# Substitutions in a minibinder against UPF0235 protein KJ550_08460

The target was the bacterial UPF0235 protein KJ550_08460: MLFLQENPQGIIFKVFVQPKSSKNTIAGLYGDALKIKLTAPPIDGAANKMCIKFLAKCLKVPKTSLEIISGHTSRTKYVLYKQKHNNKDRREDVERFKKEFEQLLNAKKQLDNLS

The starting design was a 66-residue minibinder: GEEERRKRRIRELRRQIQGEKNAIKAHLDEAERIGPDMPRGKELIAMADQHIENEAEKQVELMGLQ

The predicted pose of the binder on its target:
Amino acid sequence: MLFLQENPQGIIFKVFVQPKSSKNTIAGLYGDALKIKLTAPPIDGAANKMCIKFLAKCLKVPKTSLEIISGHTSRTKYVLYKQKHNNKDRREDVERFKKEFEQLLNAKKQLDNLS
Amino acid sequence: GEEERRKRRIRELRRQIQGEKNAIKAHLDEAERIGPDMPRGKELIAMADQHIENEAEKQVELMGLQ
Repeated sequence: MLFLQENPQGIIFKVFVQPKSSKNTIAGLYGDALKIKLTAPPIDGAANKMCIKFLAKCLKVPKTSLEIISGHTSRTKYVLYKQKHNNKDRREDVERFKKEFEQLLNAKKQLDNLS
Repeated sequence: GEEERRKRRIRELRRQIQGEKNAIKAHLDEAERIGPDMPRGKELIAMADQHIENEAEKQVELMGLQ
């Protein structure tokens, strides 16, 4: 089951990065983390920027709304999706964000079934 | 007062976060030296993963105080 933790700052989720791949892609789950493959090694600032840019694209959120809060030099990373202060939109945004995760994982499962 | 306790907690959290970061680096550097696929290397990576989680918790608390 994917790790997703709500808090006053937003939503924390885990990613597990597999480096040195031929293409950036979603690779399913690794334990409770979203597994992603990146072309760069996970241990420098450029790789972390690549990770955030790729996640923002996949989750359809602004790149500036995502921050690696721990694990900068590790394959295991904790990422914060930062939410705005507006309470009216906040619950809807949480549900939309969770739905994007479900769609990413369902798309990967469908691709695996076709291959 | 309240403001002074908040400032003291912020300083404490920053020190603790740096400690977690230092431990993560130390464990991952040693795991790489030994071999990350070796049993001891895997143990060191698991230890680093715990420090990564600890740092994440502290970073969230710090954000709430600022």

All structures and binding outcomes described here were computed, not measured.

The site comprised the target's strand residues I12, E67, I69, S70, T76, Y78 and L80, and its loop residues F3, N7, Q9, G71, T73 and S74. The binder laid helix 2 across this surface, while helix 1 reached target S74. Each candidate was made from, and compared with, the best design so far, called the parent. Substitutions always refer to the binder.

## D49T

The predicted change in binding for D49T was a large decrease. In the parent, D49 on helix 2 only grazed target S74 and T76, yet with threonine the binder could not be placed reliably. Such light contacts did not explain the loss, although the missing charge or threonine's poor fit in helices may have contributed.

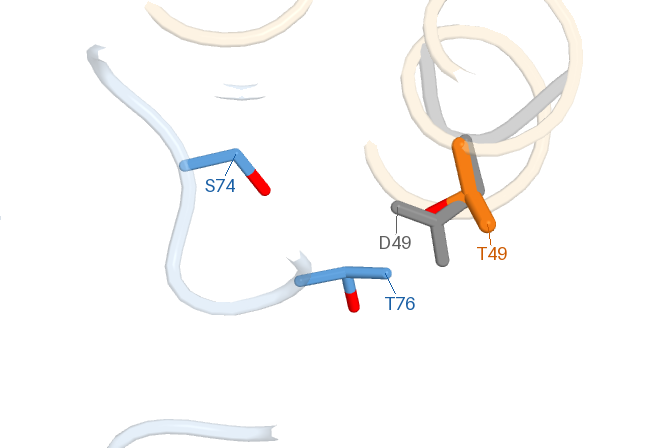
D49T laid onto the parent's pose, with the old side chain in gray, the new one in orange, and target S74 and T76 in blue. In every panel, a dashed line is a polar contact in that particular model; the discussion ignores those that don't recur across predictions.

## L28V and D49Y

L28V with D49Y was predicted to make a far worse binder. L28 on helix 1 had rested against target S74, and D49 had brushed target S74 and T76, but the candidate had no dependable pose. Valine shortened one side chain while tyrosine made the other bulky and neutral, and either could have been responsible.

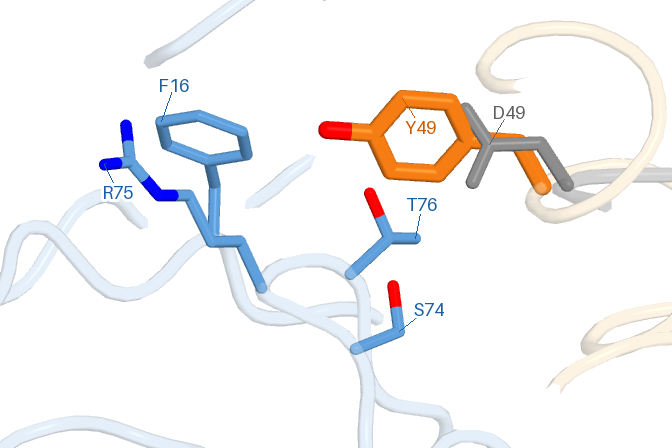
D49Y laid onto the parent's pose, near target F16, S74, R75 and T76.

## D49E and G64N

When it came to D49E with G64N, modelled binding stayed about where it was. E49 turned a glancing contact with target T76 into a hydrogen bond. Near the end of helix 2, N64 packed against target P8, whereas glycine had skimmed target Q9. The new contacts brought no net gain, so neither substitution was kept, but position 49 appeared to tolerate a longer acid.

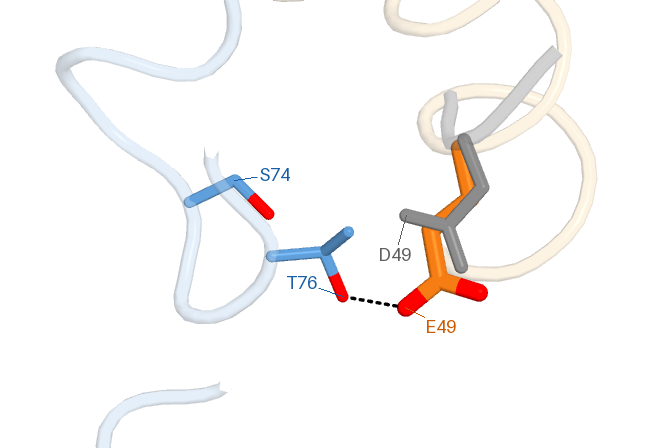
D49E beside target S74 and T76.

## E55T and M63N

The E55T and M63N candidate had far weaker predicted binding than the parent. E55 had packed against and hydrogen-bonded to target S70, while M63 had lain against target Q9 and L80. No reliable pose emerged with the shorter side chains. Lost reach was a plausible cause at either position.

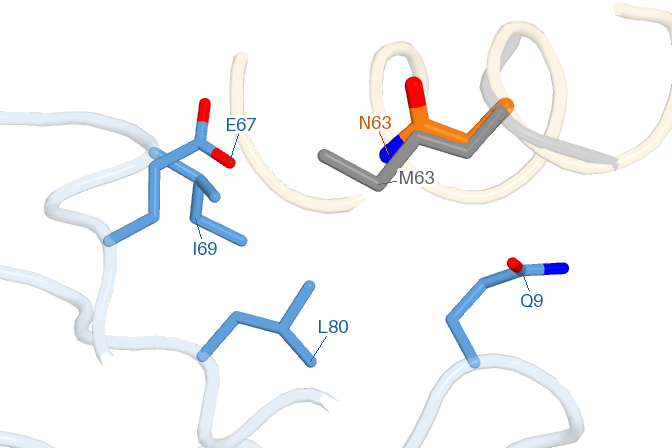
M63N laid onto the parent's pose, near target Q9, E67, I69 and L80.

## I52T

The takeaway for I52T was that computed binding deteriorated. Threonine kept the backbone hydrogen bond to target S70 and the packing against target S70 and Y78, but lost isoleucine's contact with target G71. A new contact between binder M63 and target I69 did not compensate. The larger, nonpolar isoleucine probably covered this patch better.

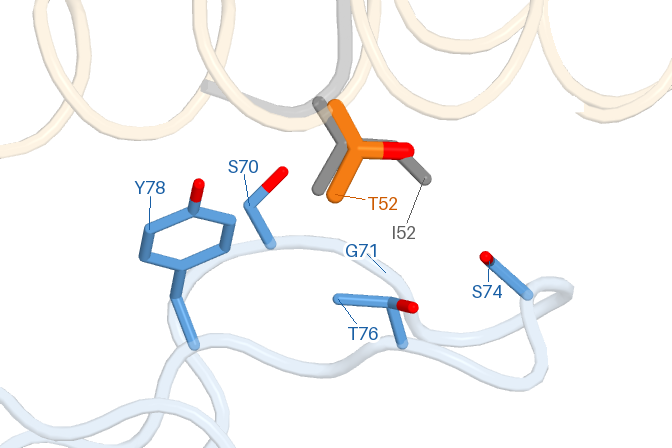
I52T among target S70, G71, S74, T76 and Y78.

## E55G and M63Q

Carrying E55G and M63Q, the binder was predicted to interact far more weakly than the parent, and its placement was uncertain. Glycine removed the side chain that had bonded to target S70 and may have loosened the helix. Glutamine put a polar amide where methionine had met target Q9 and L80. The two effects could not be separated.

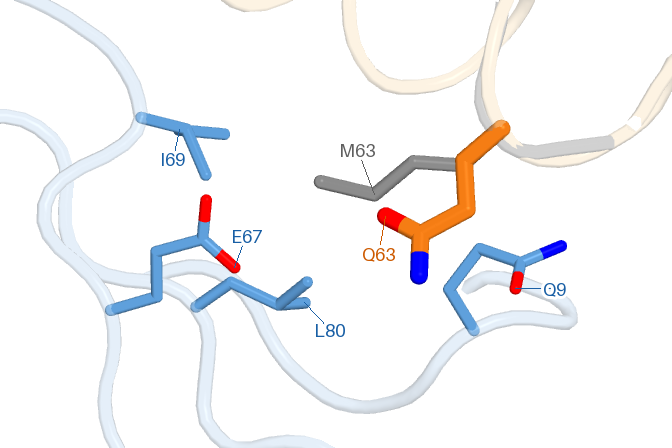
M63Q laid onto the parent's pose, near target Q9, E67, I69 and L80.

## Q16E and V60L

For Q16E with V60L, the computed change in binding was an increase. V60 had packed against target N7 and I12, and leucine kept both while extending to target Q9 and I69. Position 16, on helix 1, made no lasting target contact before or after. Fuller hydrophobic packing by leucine was a plausible explanation, though neither substitution was tested alone. Both were carried forward in the new parent.

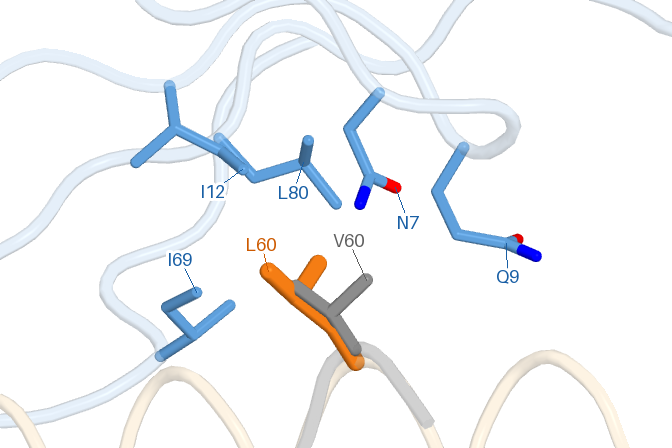
V60L among target N7, Q9, I12, I69 and L80.

## E53M and L60Q

E53M with L60Q gave what was expected to be a much poorer binder. The pose changed, and position 53 now met target P8 instead of Y78. Q60 held none of leucine's contacts with target N7, Q9, I12 and I69. A polar amide probably suited that partly hydrophobic patch poorly, although M53 may also have driven the shift.

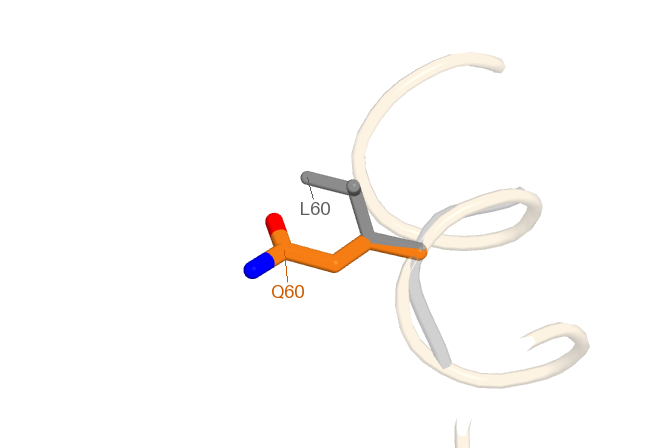
L60Q with the parent laid onto the candidate's pose, where no target residue is near enough to be drawn.

## I24K

As for I24K, predicted binding got worse. On helix 1, I24 had only brushed target T73, and lysine formed a hydrogen bond to it. However, binder L28 lost its packing against target S74. A hydrogen bond that must compete with water may not repay the packing it displaces.

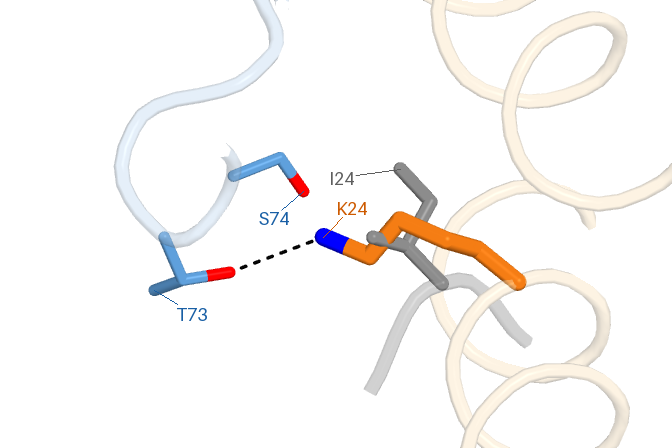
I24K beside target T73 and S74.

## E53V and G64T

For the E53V and G64T candidate, modelled binding was weaker than the parent's. Position 53 still lay against target Y78, and position 64 still skimmed target Q9, but binder L60 lost contact with target N7. Both new residues branch at the beta carbon, which helices tend to disfavor, so either might have disturbed helix 2.

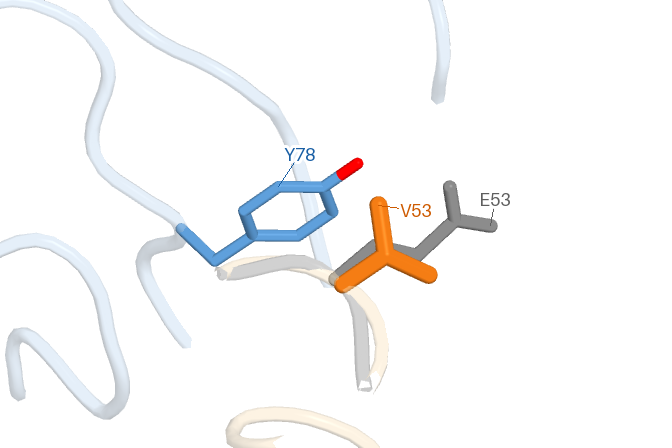
E53V beside target Y78.

## A56Y and M63H

The upshot of A56Y with M63H was that predicted binding fell sharply. A56 had nestled against target I69 and Y78, and M63 against target Q9 and L80, but the candidate settled into no convincing pose. Tyrosine may have been too large for alanine's space, and histidine may have been a poor stand-in for the flexible, nonpolar methionine.

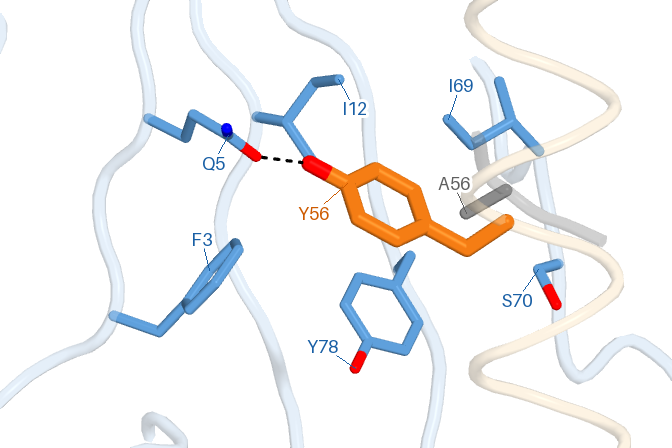
A56Y among target F3, Q5, I12, I69, S70 and Y78.

## A56I

With A56I alone, the binder formed a far weaker computed interaction than the parent. Alanine's methyl group had fitted against target I69 and Y78, whereas isoleucine left the binder without a reliable placement. The helix probably sat too close to the strands here to accept more bulk, even hydrophobic bulk.

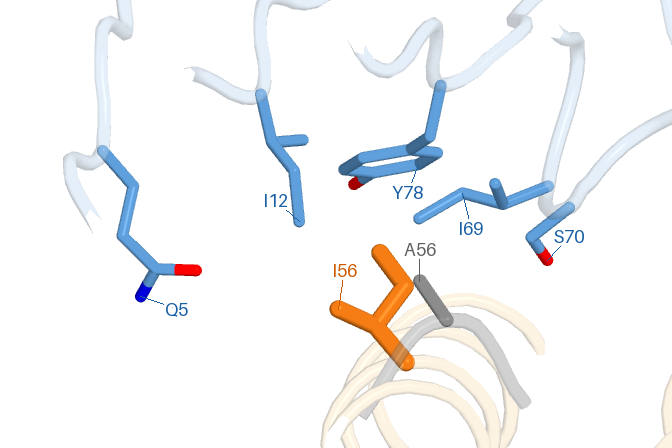
A56I among target Q5, I12, I69, S70 and Y78.

## G64I

The predicted effect of G64I was a decrease in binding. Glycine had grazed target Q9, and isoleucine made only faint contact with target P8 and Q9. These contacts did not explain the decline, but a beta-branched residue may have burdened the helix end while burying little surface.

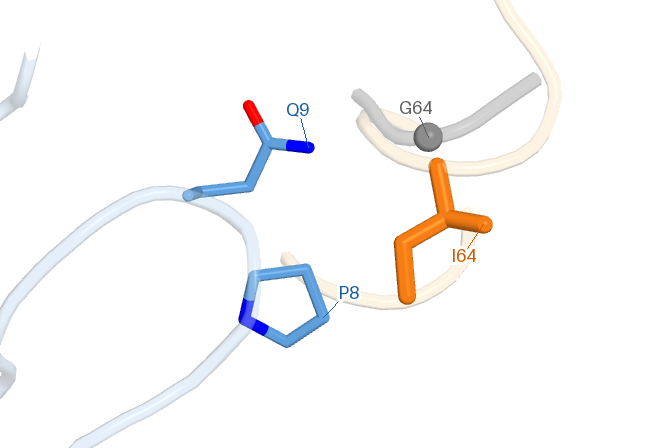
G64I beside target P8 and Q9.

## E53Y

E53Y was predicted to make a better binder. Glutamate had packed against target Y78, and tyrosine kept that contact while adding target F3, suggesting that a ring suited these aromatic neighbors. Elsewhere, binder L60 gained a backbone hydrogen bond to target Q9, while binder E55 lost its hydrogen bond to target S70. This candidate became the parent.

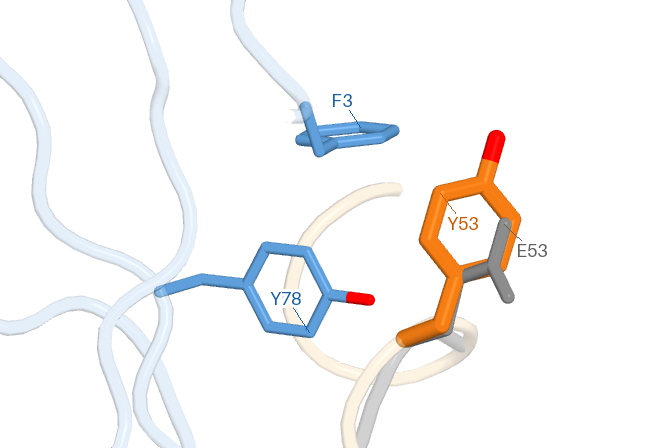
E53Y beside target F3 and Y78.

## Y53E and A56F

When it came to Y53E with A56F, computed binding got much worse. Glutamate gave up target F3 and scarcely reached target Y78. F56 kept alanine's contacts with target I69 and Y78 and added target I12. Binder E55 regained its hydrogen bond to target S70, but those from binder D49 to target T76 and from the binder L60 backbone to target Q9 disappeared. Losing the ring at 53 and crowding position 56 may both have mattered.

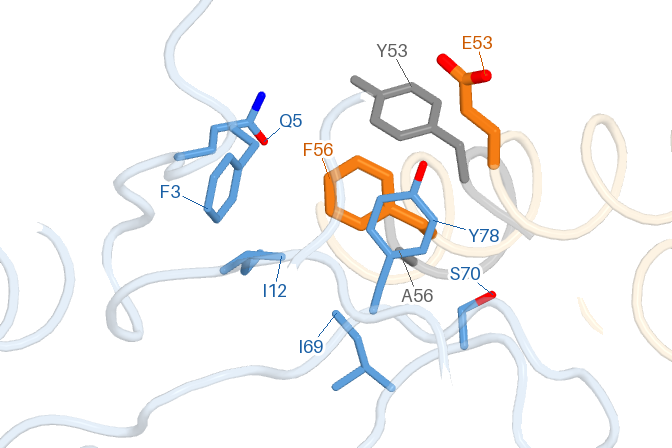
A56F and Y53E among target F3, Q5, I12, I69, S70 and Y78.

## L28A

The L28A candidate had weaker predicted binding than the parent. Leucine had rested against target S74, while alanine made no persistent target contact. A methyl group was probably too short to bridge from helix 1 to that loop, and leucine was retained.

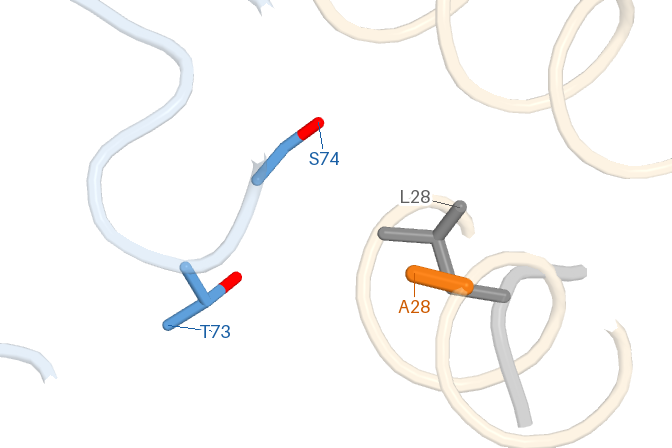
L28A beside target T73 and S74.

## The final design and what the target favored

The best design overall carried Q16E, E53Y and V60L: GEEERRKRRIRELRREIQGEKNAIKAHLDEAERIGPDMPRGKELIAMADQHIYNEAEKQLELMGLQ

It was predicted to bind far better than the starting design, with a confidently modelled interface.

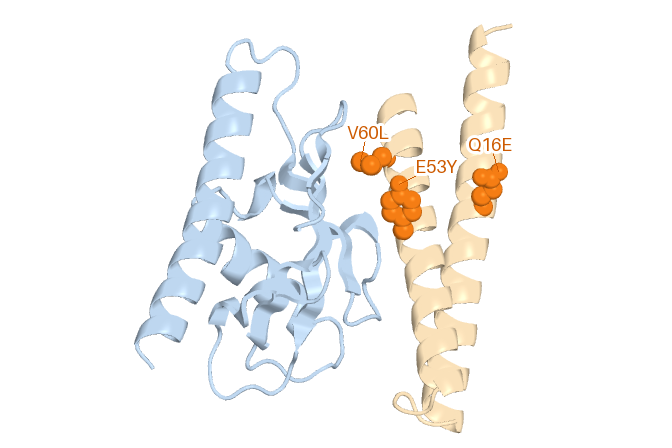
The whole final complex, with the target in pale blue, the binder in pale orange, and the side chains changed by Q16E, E53Y and V60L as orange spheres.

The predictions favored a largely nonpolar face on helix 2, with each side chain sized to its place. That meant isoleucine at 52 against target S70, G71 and Y78, an aromatic tyrosine at 53 against target F3 and Y78, and a small alanine at 56 against target I69 and Y78. At 60, leucine reached target N7, I12, I69 and L80.

Around this center, they favored an acid at 49 near target T76 and leucine at 28 against target S74. Binder E55 packed against target S70, and binder M63 against target Q9 and L80, but neither was changed alone, so their individual needs remained uncertain.

The predictions argued against bulk at 56, threonine at 49 or 52, lysine at 24 and shortening at 28. They also disfavored beta-branching at 64, most clearly isoleucine, and, on the evidence of paired substitutions only, polar side chains at 60 or 63.